The starting design is a 68-residue helical minibinder set against MraZ, a bacterial transcriptional regulator.

The target sequence is: MALFQGGSTIAVDDKGRVIIPMRLRTSLGERFTMTRGFDGCVFVFTTERWNELAQKFEQGATFDPRKIKLQRFLFSAAAEVTTDNQGRVAIPQDLREWANIEPNSEVVIMGCANRVEIWAKHQFDKQMDEALSNGVELMQYASEIGI

The starting binder sequence is: DKTEEEVAEELAEYRKRLLEIMEDPKNPHYELARLAKRIIAKMVRNYGNIYGADFLAKNVLRYIRKHQ

Predicted complex (target, then binder):
Amino acid sequence: MALFQGGSTIAVDDKGRVIIPMRLRTSLGERFTMTRGFDGCVFVFTTERWNELAQKFEQGATFDPRKIKLQRFLFSAAAEVTTDNQGRVAIPQDLREWANIEPNSEVVIMGCANRVEIWAKHQFDKQMDEALSNGVELMQYASEIGI
Amino acid sequence: DKTEEEVAEELAEYRKRLLEIMEDPKNPHYELARLAKRIIAKMVRNYGNIYGADFLAKNVLRYIRKHQ
Repeated sequence: MALFQGGSTIAVDDKGRVIIPMRLRTSLGERFTMTRGFDGCVFVFTTERWNELAQKFEQGATFDPRKIKLQRFLFSAAAEVTTDNQGRVAIPQDLREWANIEPNSEVVIMGCANRVEIWAKHQFDKQMDEALSNGVELMQYASEIGI
Repeated sequence: DKTEEEVAEELAEYRKRLLEIMEDPKNPHYELARLAKRIIAKMVRNYGNIYGADFLAKNVLRYIRKHQ
């Protein structure tokens, strides 16, 4: 399984394309899946990880309301995308609208272990500031679970 | 794209800055810096995760600078 780590600030071009850092791109491959992420980001999965996720929704209770809502959230916006010769990928317009990603702006592209996330820079900074305003509590929790 | 060596050098500088914050136990960011330093050390030692450690250190130090 691919392991995604670290983050970089990347420019969005006038057509909504980004160059994925080579470190992350090597493990993502040329074709992969983008969808809505929690808190207004874009989730990026390898095809293998996306298929594993889809298989989990086939297991367990078919009509659990929480499962149905999550399934709709993730799958209705899912798009398979392909990088070009220069490593650029176009973020689908509906996902750019979801994540407030503007042409000619900046995003943070980061590894989140089993996935990559793409954030509008200003939204990432806001999320990080909020997390670190309670950073001692967050890091104490990390210790409690063995991190 | 930064090389692994450039990331490691950057991380070393960030870890030094965290230690400088910890030189004063009365610094309002002392405990955040202390816990971040510990987690960063575990990320590198236990998981070989220099990219994640670098990113965490950068964001912690950015936060501290903003809220001095």

The binder's second helix lies along the end of the target chain, with L32, L35, A36 and I39 gathered around target M139. Its third helix lays F55 across a largely nonpolar patch and turns R62 and K66 toward target aspartates. Binder D1, N49 and Y51 meet residues near the beginning of the target chain.

All structures and effects here come from comparing computed models, and none has been measured. Each mutant is made from the best design so far and judged against it.

Is binding lost with K66R? No, it is predicted to be preserved. Binder K66, in the third helix, forms a salt bridge with target D129, and arginine forms the same bridge. Both side chains are long and positively charged, which seems to be enough here. The swap is not kept, and the starting design remains the best so far.

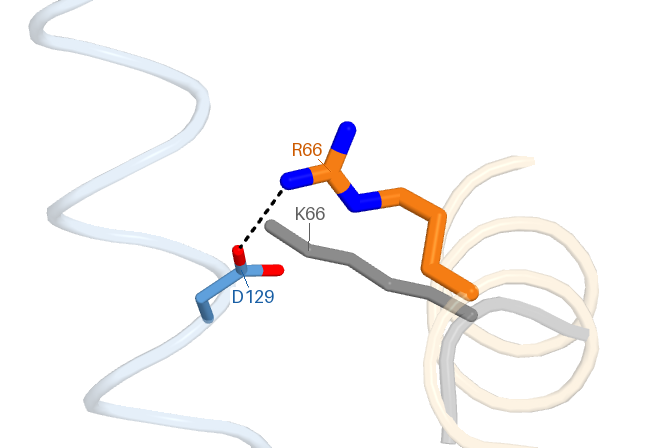
K66R is shown beside target D129, with the old side chain in gray, the new one in orange and the target residue in blue. Throughout, dashed lines are the polar contacts of just the one model drawn; the discussion ignores those that don't recur across predictions.

Is the A36S mutant a gain, a loss or neutral for binding? A predicted gain. Binder A36, in the second helix, rests against target M139, whereas serine only grazes it. Elsewhere, binder Y47 gains a hydrogen bond to the backbone of target G146. Since the local contact gets lighter, the benefit may come from a small shift in how the helix sits. A36S is carried forward.

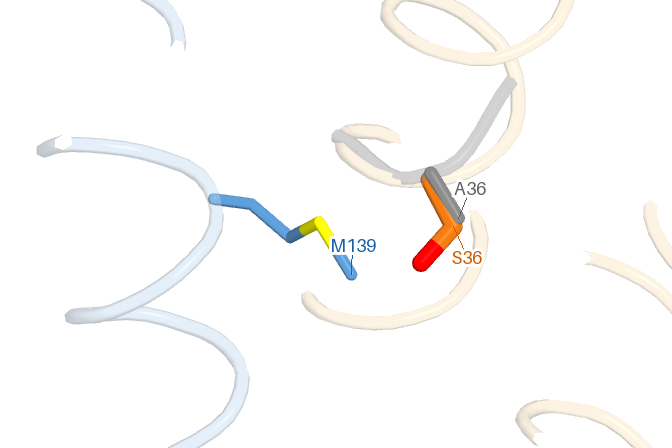
A36S is shown with target M139.

What consequence does I39V have for binding to the target? Essentially none, by prediction. Binder I39, in the second helix, touches target M139, A142 and I147. Valine, one carbon smaller, holds on to M139 and A142 but no longer reaches I147. Meanwhile binder R62 gains contact with target D125 and a salt bridge with target D129. These changes may offset each other, or may simply matter little. I39 stays.

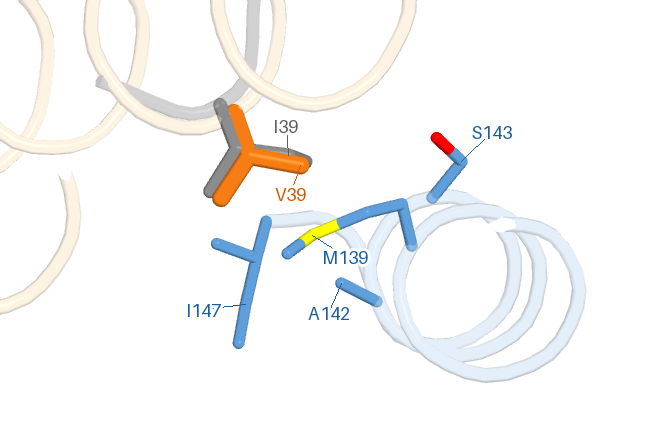
I39V is shown among target M139, A142, S143 and I147.

How does E31I rate as a change to binding? Harmful, the prediction suggests. Binder E31, in the second helix, only brushes target V136, and isoleucine settles more fully against it. That nonpolar pairing looks favorable, so the contacts do not explain the loss. One possibility is that a charged, water-loving side chain better suits this edge of the interface. The swap is dropped.

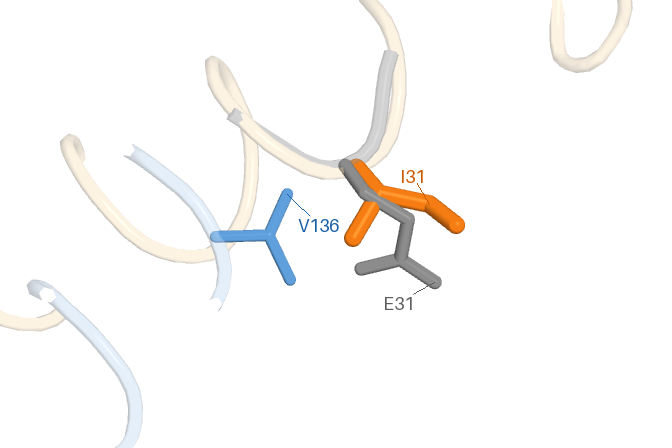
E31I is shown next to target V136.

Does K42R cost the design any binding? No, binding is predicted to improve. Binder K42, in the second helix, lies against target I147 and hydrogen bonds to the backbone of target G146 and I147. Arginine keeps the packing and the bond to I147, though the bond to G146 is absent in this model. No new contact accounts for the gain, but arginine's broad, charged head may suit the backbone oxygens at the end of the target chain. K42R joins A36S in the best design so far.

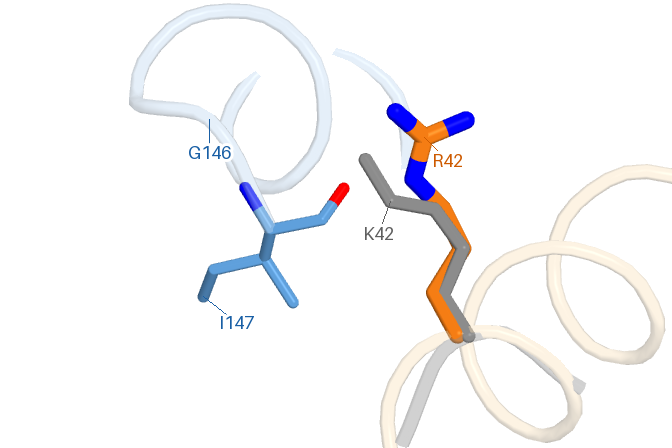
K42R is shown with target G146 and I147.

Should V60F be called a gain, a loss or neutral? A large predicted loss. Binder V60, in the third helix, sits against target L132. With phenylalanine there, the binder cannot be placed reliably on the target, so its new contacts cannot be read. Both residues are nonpolar, which points to size or shape: the ring probably does not fit where the compact valine does. V60 is retained.

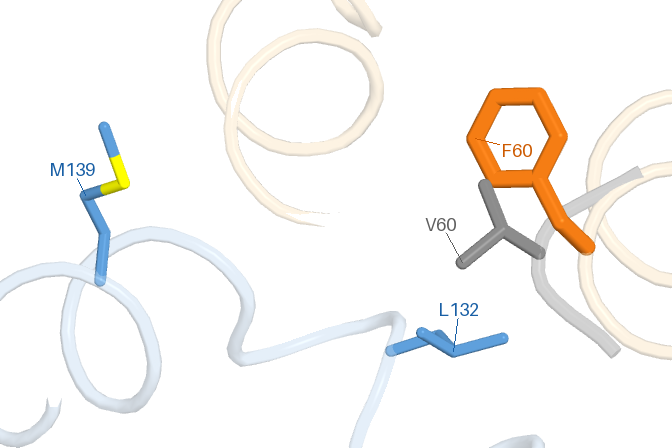
V60F is shown with target L132 and M139.

What happens to binding when R42K and Y51E are made together? It is predicted to weaken. Lysine at binder position 42 keeps the packing and backbone hydrogen bond with target I147. Binder Y51, in the third helix, leans on target Q5 and R23, while glutamate leaves Q5, stays against R23 and adds a salt bridge to it. Binder I39 also loses touch with target I147.

R42K undoes an earlier improvement, so the loss cannot be pinned on Y51E. The new salt bridge is evidently not enough to make the pair worthwhile, and neither swap is kept.

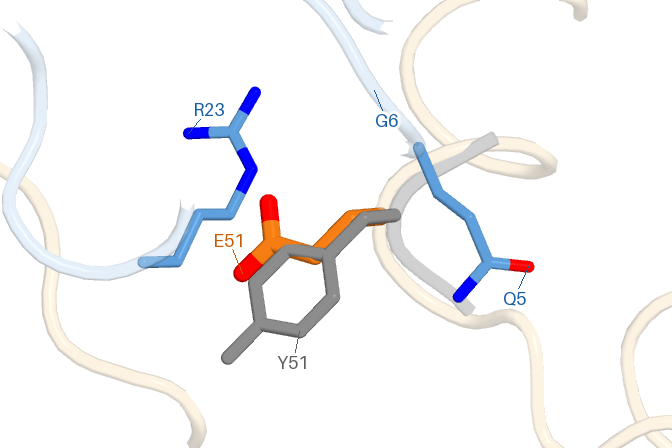
Y51E is shown with target Q5, G6 and R23.

Is L56V helpful, harmful or neutral as a modification? Most likely harmful, going by the prediction. Binder L56, in the third helix, makes only glancing contact with target M139, and so does valine, which leaves the result unexplained by the contacts. Valine is shorter and branches close to the backbone, so it may support the helix or the binder's own core less well. L56 stays.

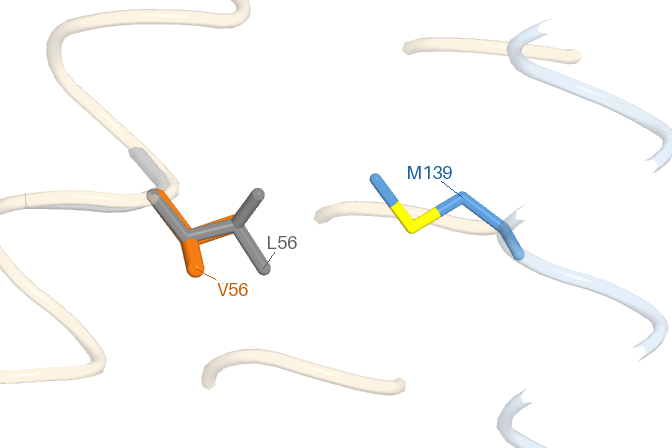
L56V is shown near target M139.

Is binding lost with N59V? Yes, it is predicted to decline. Binder N59, in the third helix, lies against target F124 and M128, and valine meets the same residues. Those nonpolar neighbors might seem to invite a nonpolar partner, yet the swap picks up no new one. Far along the chain, binder D1 loses a salt bridge with target R25. This could reflect a subtle change in seating, though the link is uncertain. The swap is set aside.

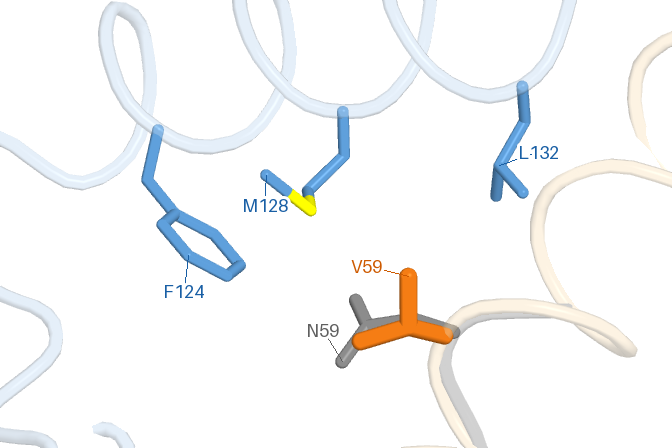
N59V is shown with target F124, M128 and L132.

Does the D1Y mutant count as a gain, a loss or neutral? A loss in predicted binding. D1, at the binder's amino terminus, nestles against target P21 and M22, hydrogen bonds to the M22 backbone and forms a salt bridge with target R25. Tyrosine retains only the packing against M22. A large, uncharged ring appears to be a poor substitute for those polar interactions, and D1 is kept.

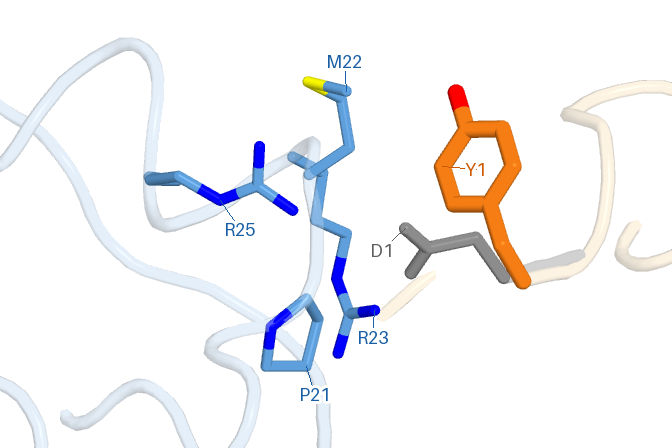
D1Y is shown with target P21, M22, R23 and R25.

What does F55Q do to binding? Predicted binding becomes much weaker. Binder F55, in the third helix, spans target G6, G7, V108, M110 and F124. Glycines have no side chain and so let a flat ring approach the backbone, while the other residues provide nonpolar surroundings. The glutamine mutant has no dependable modelled position on the target, plausibly because a flexible, polar side chain cannot fill this patch. F55 remains.

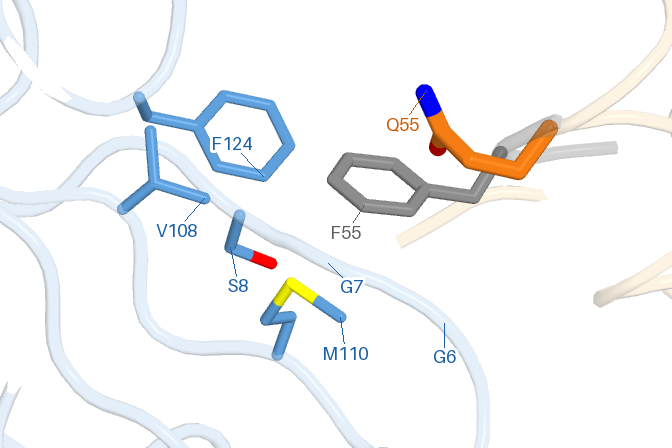
F55Q is shown with target G6, G7, S8, V108, M110 and F124.

How should F55V be rated for binding? Very harmful, according to the prediction. In place of the ring's broad contact with the target's strands and F124, there is again no trustworthy arrangement of the complex. Valine is nonpolar but much smaller than phenylalanine. Read alongside F55Q, this suggests that the patch needs the reach or flat shape of the ring, and that hydrophobicity alone is not enough. This swap is dropped too.

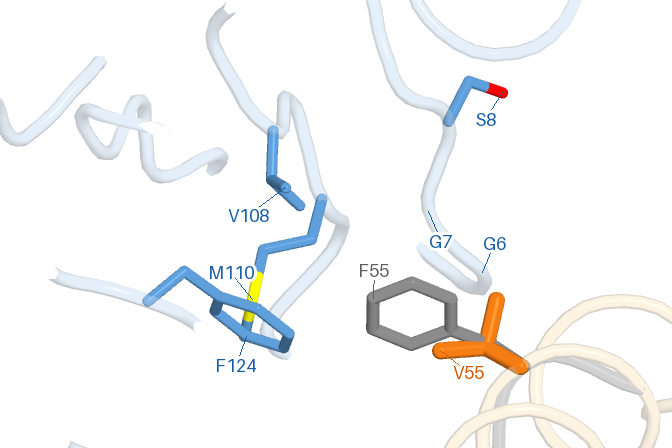
F55V, laid onto the earlier design's pose, is shown with target G6, G7, S8, V108, M110 and F124.

Is any binding given up when Y47H and N49D are combined? No, the prediction is a gain. Binder Y47, in the second helix, hydrogen bonds to the backbone of target G146, whereas histidine makes no lasting contact with the target. In the following loop, binder N49 touches and hydrogen bonds to target Q5, and aspartate does likewise. Elsewhere, binder R62 gains a salt bridge with target D129, and binder I39 slips away from target I147.

A charged aspartate may accept the hydrogen bond from Q5 more strongly, and the R62 bridge may help, but neither swap is tested alone, so the credit belongs to the pair. Both are carried forward with A36S and K42R.

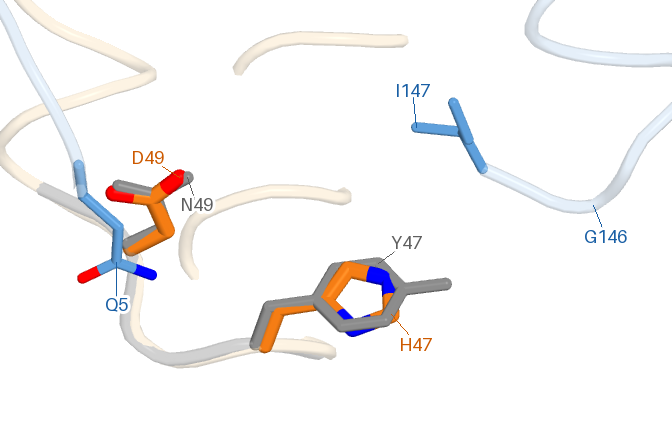
Y47H and N49D are shown with target Q5, G146 and I147.

On this updated design, is I39V a gain, a loss or neutral? It is predicted to be neutral. Binder I39 now contacts target M139 and A142, and valine reaches both, while binder L35 picks up a contact with target Q140. With the same result in two backgrounds, this position seems to accept either branched nonpolar side chain. I39 is left in place.

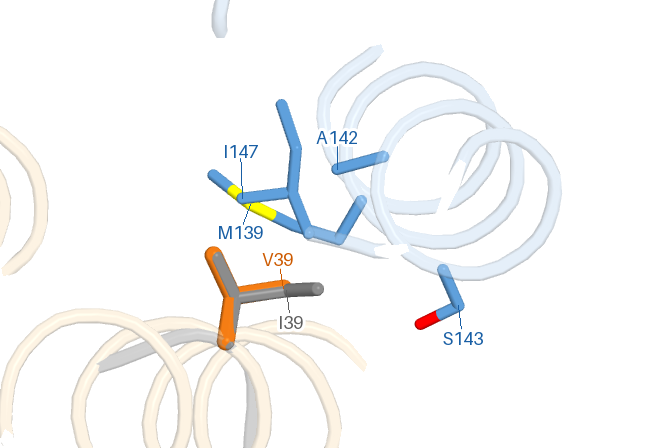
I39V is shown with target M139, A142, S143 and I147.

What effect does D1V have on binding? It is expected to become much weaker. Binder D1 lies against target P21 and M22 and hydrogen bonds to the M22 backbone, but valine finds no stable contact. Binder D49 also loses its hydrogen bond to target Q5, and binder R62 its salt bridge with target D129. New contacts from binder L32 to target M139 and from binder I39 to target I147 do not make up the difference. Together with D1Y, this suggests that aspartate helps pin down this end of the binder. D1 stays.

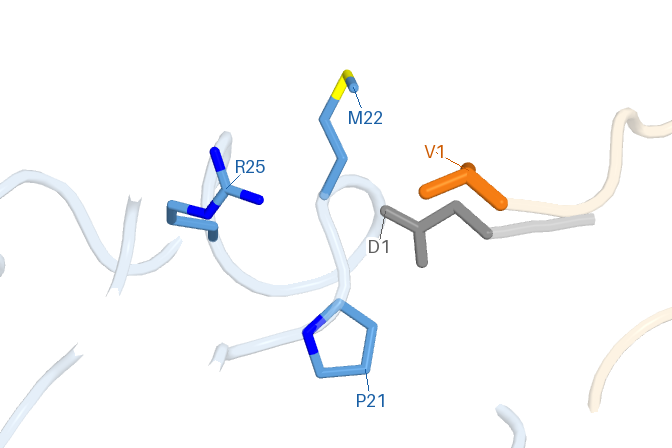
D1V is shown with target P21, M22 and R25.

How does L32M rate as a modification? It is predicted to be very harmful to binding. Binder L32, in the second helix, sits over target G135, while methionine goes to target M139 instead. Binder S36 also closes in on M139, but the third helix loses contacts: binder L56 with target M139, binder V60 with target L132, and the salt bridge from binder R62 to target D129. The longer side chain may rearrange the packing around M139 at that helix's expense. The swap is not kept.

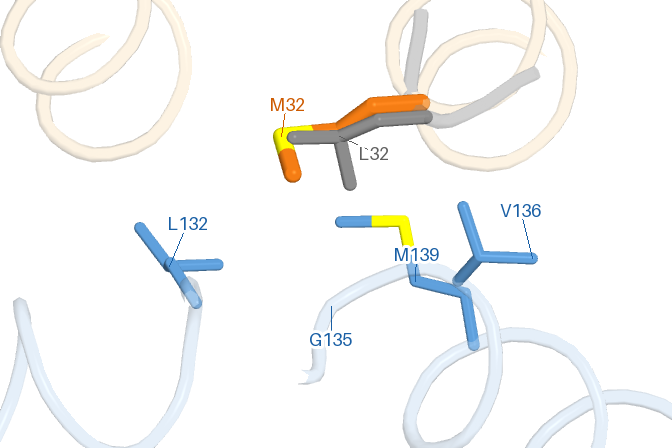
L32M is shown with target L132, G135, V136 and M139.

The best design overall carries A36S, K42R, Y47H and N49D. It is predicted to bind far better than the starting design, and its interface is modelled with confidence.

Its sequence is: DKTEEEVAEELAEYRKRLLEIMEDPKNPHYELARLSKRIIARMVRNHGDIYGADFLAKNVLRYIRKHQ

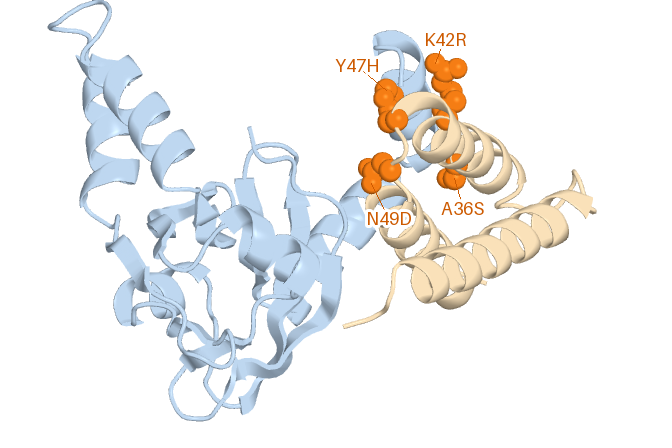
The whole final complex is shown with the target in pale blue, the binder in pale orange and the side chains that differ from the start as orange spheres.

For this target, the predictions favor a nonpolar binder face with closely matched shapes. That means phenylalanine at 55 for the patch around target G6, G7, V108, M110 and F124, a compact valine at 60 against target L132, and leucines at 32 and 56 by target G135 and M139. Binder position 39 takes isoleucine or valine, and serine does better than alanine at 36.

Around that face, they favor polar binder residues: aspartate at 1 by target P21 and M22, arginine at 42 for the backbone of target G146 and I147, and histidine at 47 together with aspartate at 49, the latter meeting target Q5. Positive side chains at binder positions 62 and 66 pair with target D129, and lysine and arginine serve about equally at 66.

The predictions weigh most heavily against giving up the binder's ring at 55, adding one at 60, or placing methionine at 32 or valine at 1. They also discourage tyrosine at 1, valine at 56, and trading the polar E31 or N59 for a branched nonpolar residue, even though the neighboring target surface is nonpolar.